User: The target is YqeK, a symmetrical bis(5'-nucleosyl)-tetraphosphatase: MKSIFEEYTAGFQLTGDTVRDTVTFLKHNGFLDTAEHSMRVAEETVRIAKMYQGNEEAAEAAGYLHDISVVIPNRERAPVAERLGLEVLDAERQFPLIIHQKISRYMAREIFNVDDEEILSAIECHTTLKKNASQTDKIVFTADKVEWDQPHKAPYLDEVKKGLAVSVDRAAFAYLDYMWQRRKQLRVVHPWLEEAHSELAGTVFLQRGRGNDCELSWKW

The starting nanobody, numbered sequentially along its chain, is: QVQLVESGGGSVQAGGSLRLSCAASGNSLSKLSFGWFRQAPGKEREGVAALERGGASAYYADSVKGRFTVSLDNAKNTVYLQMNSLKPEDTALYYCAASKGRLDIEYFIAEFWAYWGQGTQVTVSA

This is the structural model for those sequences.
């Protein structure tokens, strides 16, 4: 285990149960709210996976694990990522908060002994998604956006839920398009988010030709 | 559960300075991130500055970078916005906002913030 994480893992021992181990880790480090959020996201991943015959076990594990890097303060994330040998994009240097998805992937593999790329991929892109995203990636991404931990309704939520009634692609696109239309207000547009938006916009357009008359019309 | 009260607004000539204050009260204040927003007449509310939980990192809109500084007095639970080299285009109603947890990519989108103050007017004359 890398020395960077020794302070967070002292007194912590894996049982081999990812659910229990993740919750114990977050509580051990004083992140009770993150543990509750991760549990709700994991429940939502299972619900979505059942709706679309996805991999419930992989989605659930990724949901529990997706925010474990919360133990690393935002200002330390770029230096930590570089020490771990992770690629740090220019957008991520401008807004290091986003790096948490890459550090969480690293921690899932190195601390929690997760070897399943389906799980690791979903963790790594849970904030921004990416192009060529798997079904599990989209399930976890969508679940994280649905389980918003604020006292008011997420401004995109109605559109995400409307999309989720049709497909995981439509749900993921609804969030991405909400953010894309407001991109001038973002600190930075992450290239993975831009690529995912562009790709899913094309997919949603093609699906319009296969669906009902009430499907969205899209221009490029 | 969280209340925010702004103060320190007023009128100033271009090139002048003002310091806004935002006093926070309520539960779990140590878990809050803070934002400053402004709204000019006929315009959408826009993000000005954001401060991560505990005051660790600050972020600024490009239009105010180098002129404005956000800070937190943890002992008083008060967030400040120091505004220097003020310009007429800085004229707006300034709002303090708060949300619990981490800042995310959407932190300058007003609709994502949970708690809001009533606002304090800043007027910059030419």
């Amino acid at each position: 285990m890398k020395s960077i994480f020794e302070e967070y893992t002292a007194g912590f021992q894996l049982t081999g149960d990812t659910v229990r181990d993740t919750v114990t880790f977050l509580k051990h480090n004083g992140f009770l709210d993150t543990a509750e959020h991760s549990m709700r996201v994991a429940e939502e991943t299972v619900r979505i996976a059942k709706m679309y015959q996805g991999n419930e076990e992989a989605a659930e594990a990724a949901g529990y694990l997706h925010d474990i890097s919360v133990v690393i303060p935002n200002r330390e994330r770029a230096p930590v990522a570089e020490r771990l040998g992770l690629e740090v994009l220019d957008a991520e240097r401008q807004f290091p908060l986003i790096i948490h998805q890459k550090i969480s992937r690293y921690m899932a593999r190195e601390i929690f002994n997760v070897d399943d790329e389906e799980i690791l991929s979903a963790i790594e892109c849970h904030t921004t998604l990416k192009k060529n995203a798997s079904q599990t990636d989209k399930i976890v991404f969508t679940a994280d956006k649905v389980e918003w931990d604020q006292p008011h309704k997420a401004p995109y939520l109605d559109e995400v839920k409307k999309g989720l009634a049709v497909s995981v692609d439509r749900a993921a696109f609804a969030y991405l398009d909400y953010m894309w239309q407001r991109r001038k207000q973002l600190r930075v547009v992450h290239p993975w988010l831009e690529e995912a938006h562009s790709e899913l916009a094309g997919t949603v357009f093609l699906q319009r030709g296969r669906g009902n008359d009430c499907e969205l019309s899209w221009k490029w | 559960q969280v209340q925010l009260v702004e103060s320190g607004g007023g009128s100033v000539q271009a090139g002048g300075s003002l310091r806004l204050s935002c006093a926070a009260s309520g539960n779990s204040l140590s878990k809050l991130s803070f934002g400053w927003f402004r709204q000019a007449p006929g315009k959408e509310r826009e993000g000005v500055a954001a401060l991560e939980r505990g005051g660790a990192s600050a972020y600024y809109a490009d239009s105010v970078k180098g002129r404005f500084t956000v800070s937190l007095d943890n002992a008083k639970n008060t967030v400040y916005l120091q505004m220097n080299s003020l310009k007429p285009e800085d004229t707006a109603l300034y709002y303090c906002a708060a949300s619990k947890g981490r800042l995310d990519i959407e932190y300058f989108i007003a609709e994502f913030w949970a708690y809001w103050g009533q606002g304090t007017q800043v007027t910059v004359s030419a």

Advisor: All structures and binding effects here are computed estimates that await experimental confirmation.

User: Does F112R improve predicted binding over the starting nanobody?

Advisor: No, predicted binding is on a par, so the start remains the reference. F112, in the binder's CDR3, rests against target W148, P155, Y156, Y178 and M179. Arginine keeps only W148, and the contacts don't explain why that costs so little.

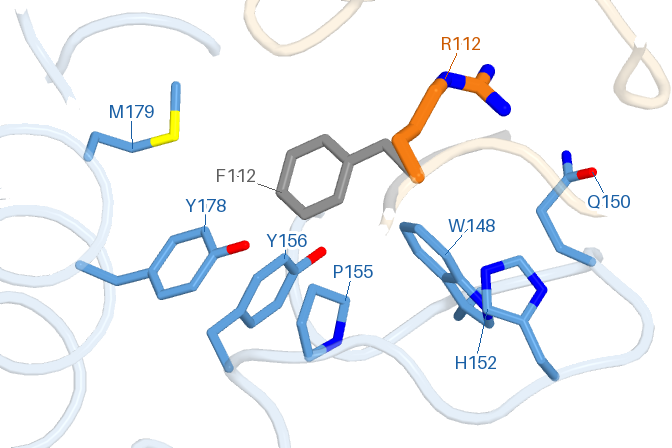
F112R near target W148, Y156 and Y178, with the old side chain gray, the new one orange and target residues blue. Only one of the repeated predictions is pictured each time, with dashes for its possible hydrogen bonds; the text goes by what most predictions agree on, which may be fewer bonds.

User: Does F112Y improve complementarity at the interface?

Advisor: No, modelled binding is essentially unchanged. Tyrosine also retains only target W148. Binder E106 gains a hydrogen bond to target Y175, while binder R102 loses its salt bridge to target D67.

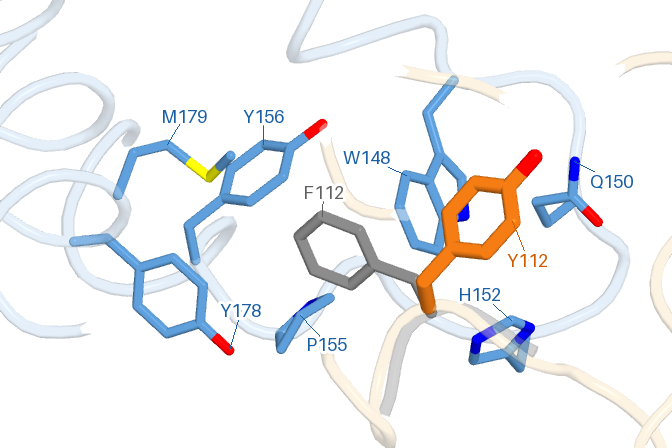
F112Y beside target W148, P155 and M179.

User: What happens to predicted affinity with E52S/I109Y?

Advisor: Predicted affinity falls sharply. In the reference, E52 in CDR2 hydrogen-bonds to target N74, and I109 in CDR3 nestles among target M179, R182, Q185 and L186. The mutant cannot be placed reliably. Tyrosine may be too bulky there, but either change could be responsible.

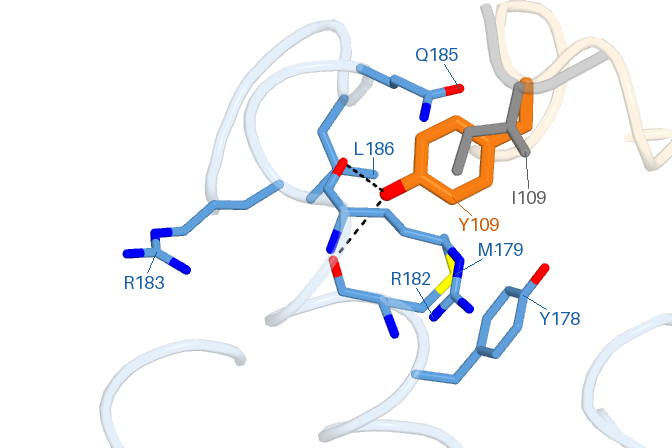
I109Y among target M179, R182, Q185 and L186.

User: Does A56D/S57A lose or gain affinity relative to the reference?

Advisor: It gains predicted affinity and becomes the reference. Both original CDR2 residues only graze target R75. D56 forms a salt bridge and a backbone hydrogen bond with it, while A57 brushes target N74. Pairing an acid with arginine plausibly helps, though the changes are not tested separately.

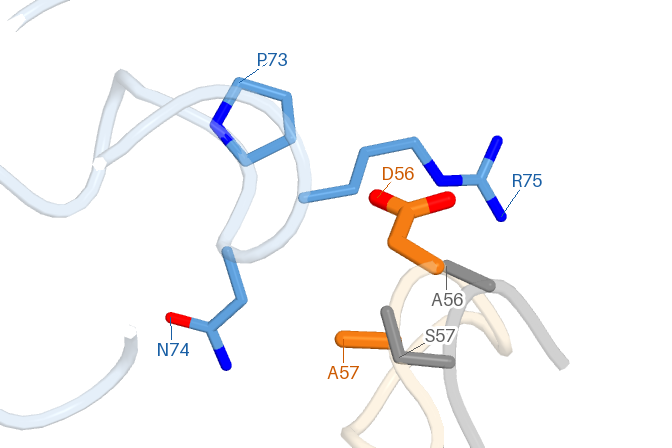
A56D/S57A next to target P73, N74 and R75.

User: Is the effect of D56N/D104S positive, negative or null?

Advisor: Null, as predicted affinity goes. Neutral N56 gives up the salt bridge to target R75. In CDR3, D104 lies against target L97 and T127, whereas the smaller serine only skims F95 and L97. The bridge seems dispensable, unless the two changes offset each other.

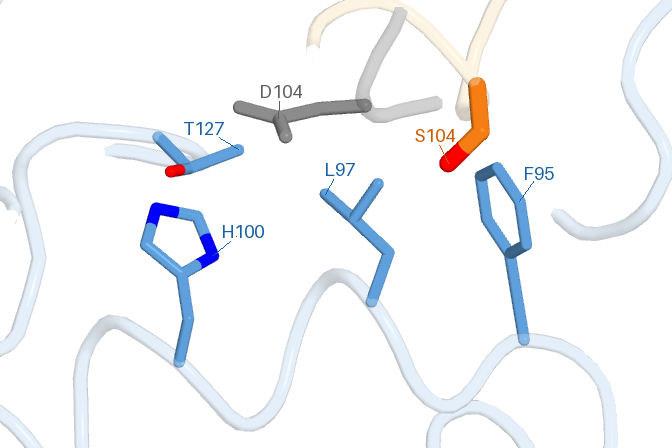
D104S near target F95, L97 and T127.

User: Does the W113Q mutant bind better than the reference?

Advisor: No, predicted binding declines steeply, and no dependable bound arrangement emerges. W113 in CDR3 hardly reaches target H152, so direct contact doesn't explain this. Its large ring may support the loop's shape.

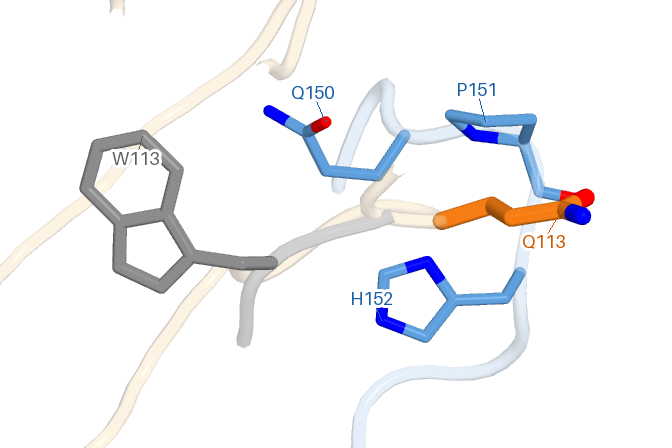
W113Q laid onto the reference pose, near target Q150, P151 and H152.

User: Does F108S improve the fit to the target?

Advisor: No, expected binding is about the same. F108 in CDR3 leans on target R187, while serine hydrogen-bonds to the backbone of target Q185 and R187. New polar contacts may balance lost packing, including that of binder I109 against target M179.

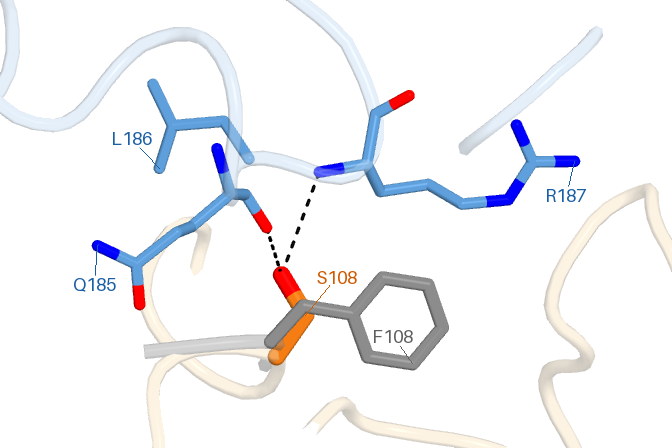
F108S beside target Q185, L186 and R187.

User: Describe the effect of E52D/W113Y on predicted affinity.

Advisor: Predicted affinity holds steady. The shorter acid at binder position 52 still hydrogen-bonds to target N74, and Y113 makes no lasting target contact. Tolerance of tyrosine but not glutamine suggests that the binder's loop needs an aromatic ring here.

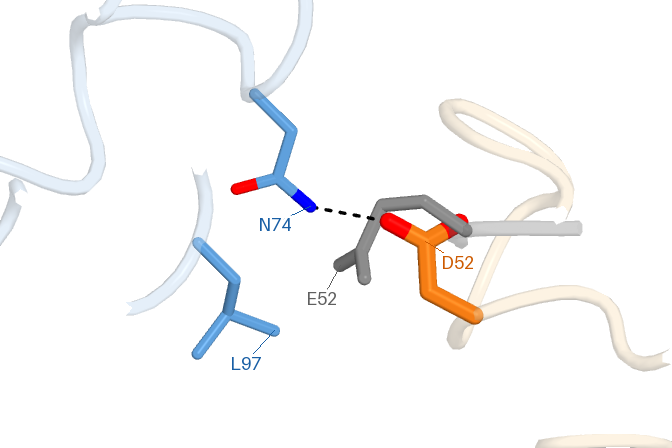
E52D with target N74 and L97.

User: Does G101A lose or gain affinity?

Advisor: Neither gain nor loss is predicted. G101 in CDR3 has no persistent target contact. Alanine touches target Q150, but binder K100 loses its backbone hydrogen bond to that residue, possibly an even trade.

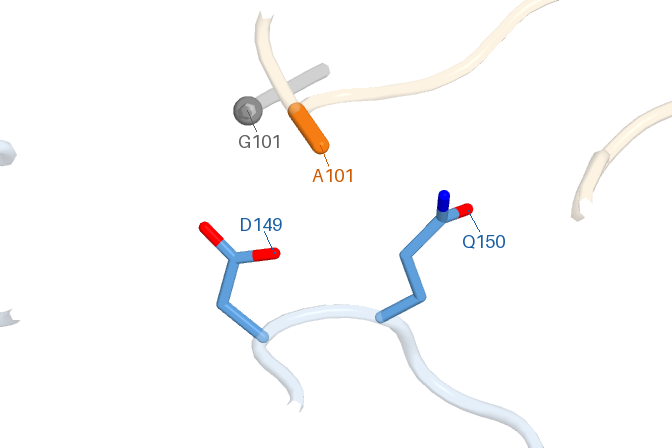
G101A near target D149 and Q150.

User: Is the effect of D56A/S99D positive, negative or null?

Advisor: Negative: predicted binding weakens, so the reference stands. A56 keeps the backbone hydrogen bond to target R75 but loses the salt bridge. In CDR3, residue 99 switches its hydrogen bond from target Q150 to H152. Since D56N/D104S tolerates losing the bridge, the new acid is a suspect, though an unproven one.

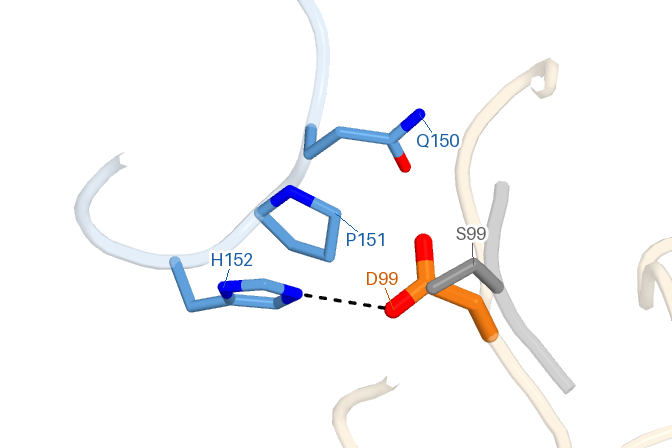
S99D alongside target Q150, P151 and H152.

User: Does G101Y improve binding over the reference?

Advisor: No, computed binding declines. Tyrosine reaches target W148 and Q150, which glycine does not. However, binder K31 loses its salt bridge to target D33, and binder D104 leaves target L97 and T127. Given that alanine is tolerated, the larger ring may displace the loop.

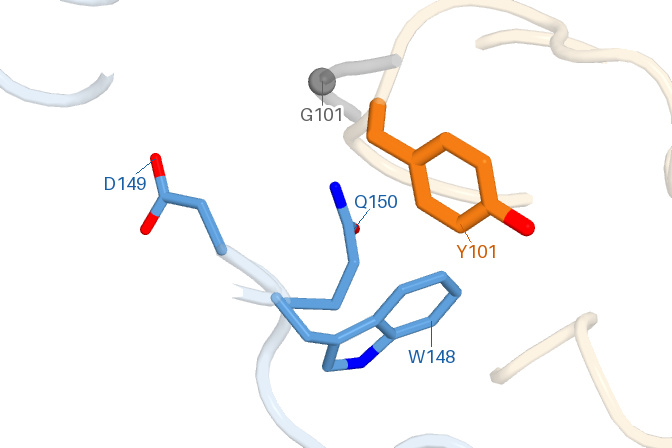
G101Y near target W148, D149 and Q150.

User: Does D56N/Y115S improve complementarity?

Advisor: No, predicted binding stays level. N56 keeps only the backbone hydrogen bond to target R75, and serine removes the contact between CDR3's Y115 and target P151. Gains elsewhere, such as a salt bridge from binder R53 to target D33, may compensate.

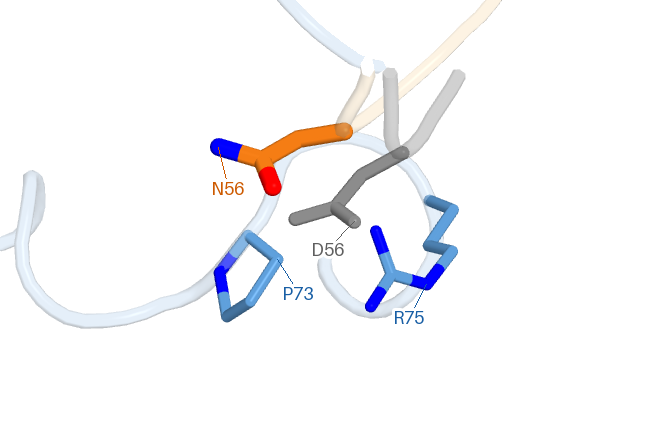
D56N beside target P73 and R75.

User: How does predicted affinity respond to I109L?

Advisor: Predicted affinity rises, and I109L joins A56D/S57A in the reference. Leucine keeps isoleucine's contacts with target M179, Q185 and L186, though not R182 in this model. Moving the branch farther from the backbone may suit this partly hydrophobic surface. Elsewhere, binder D56 adds contacts with target P73 and N74.

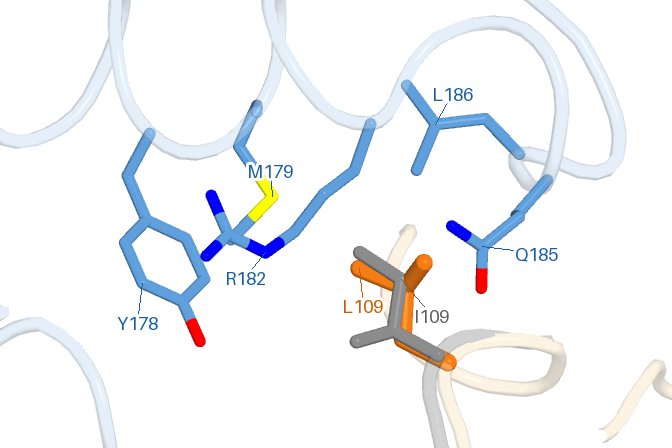
I109L among target M179, R182, Q185 and L186.

User: Does Y107L lose or gain affinity against that reference?

Advisor: It gains modelled affinity and is carried forward. Y107 in CDR3 touches target F95 and L97, while leucine keeps just F95. Binder I105 now also reaches target T127 and L186, and binder E52 meets target L97. The smaller side chain may let its neighbours settle closer.

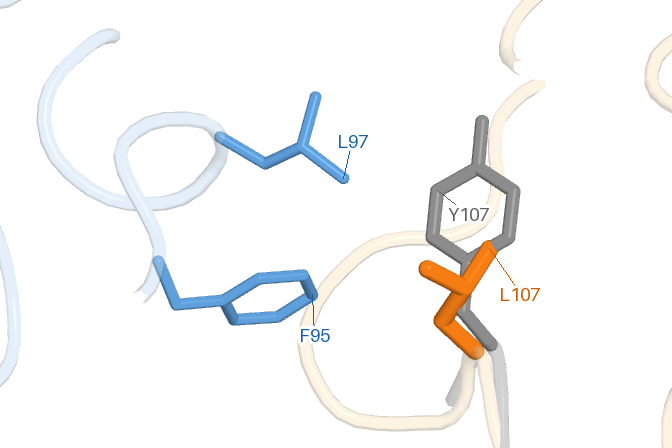
Y107L next to target F95 and L97.

User: Is the effect of S99A positive, negative or null?

Advisor: The predicted effect is null. Alanine cannot make serine's hydrogen bond to target Q150 and only brushes it, suggesting that this bond contributes little.

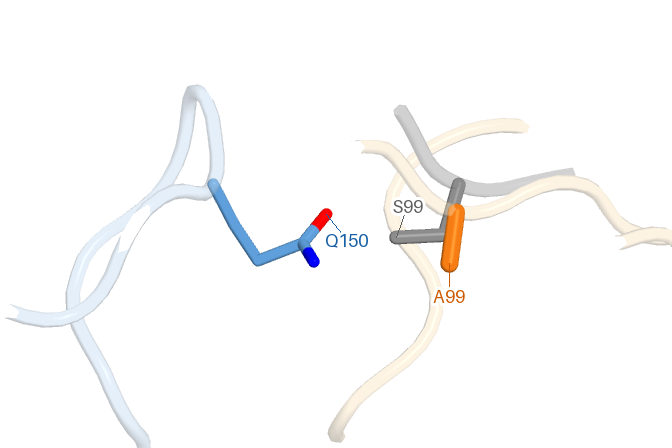
S99A beside target Q150.

User: Does the K100Y mutant show improved binding?

Advisor: No, expected binding matches the reference. K100 in CDR3 only grazes target Q150, whereas Y100 makes a backbone hydrogen bond to it and rests on target P151. Binder A114 loses its own contact with that proline, perhaps cancelling the benefit.

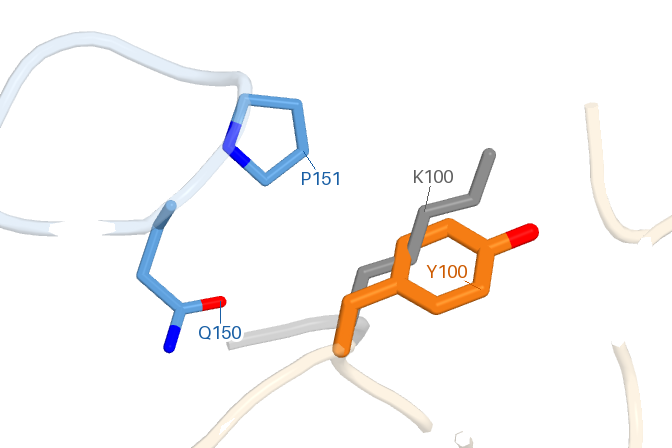
K100Y near target Q150 and P151.

User: Does F108L improve the fit at the interface?

Advisor: No, predicted binding is effectively unchanged. Leucine lies against target R187 as phenylalanine does, so this contact appears not to need a ring.

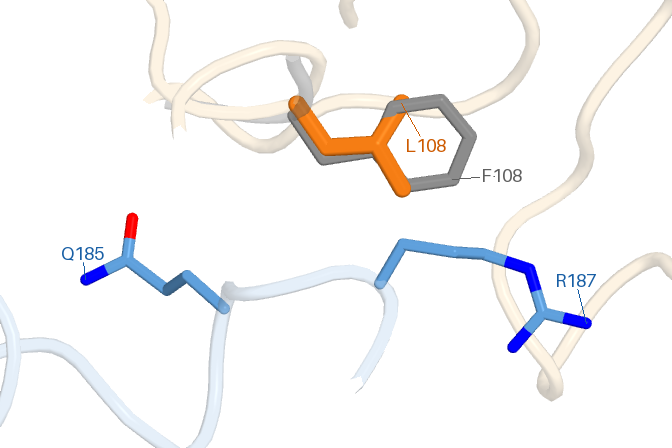
F108L with target Q185 and R187.

User: Which design is best overall?

Advisor: A56D/S57A/Y107L/I109L has a confidently modelled interface and is predicted to bind far better than the start: QVQLVESGGGSVQAGGSLRLSCAASGNSLSKLSFGWFRQAPGKEREGVAALERGGDAAYYADSVKGRFTVSLDNAKNTVYLQMNSLKPEDTALYYCAASKGRLDIELFLAEFWAYWGQGTQVTVSA

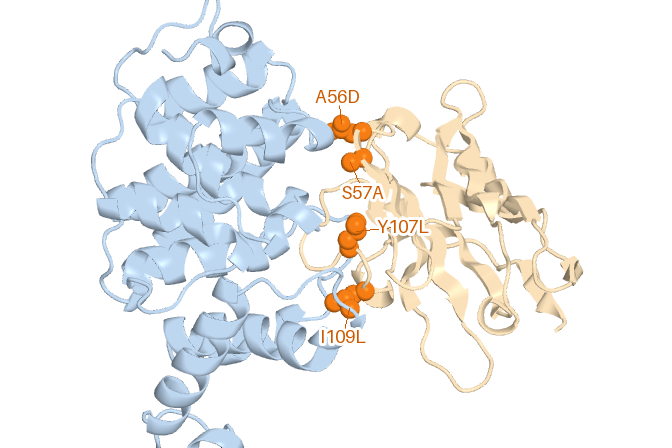
The final complex, with the target pale blue, the binder pale orange and the side chains of A56D/S57A/Y107L/I109L as orange spheres.

User: What does this target want from a binder?

Advisor: The predictions favor medium-sized aliphatic side chains in CDR3: L107 against target F95, and L109 against the target's M179 and L186 surface. Binder I105 fills in beside target I98, M179 and L193, and binder R102 pairs with target D67, though neither is varied. Binder F112 covers the target's aromatic patch around W148, yet arginine and tyrosine are tolerated there. Binder position 108 likewise accepts serine or leucine.

In CDR2, the predictions favor D56 with A57 beside target N74 and R75, although the salt bridge itself seems optional. Either acid at binder position 52 can reach target N74.

They also favor keeping binder position 113 aromatic and 101 small. The changes to avoid are W113Q, G101Y and the pairs E52S/I109Y and D56A/S99D, whose individual effects remain unresolved.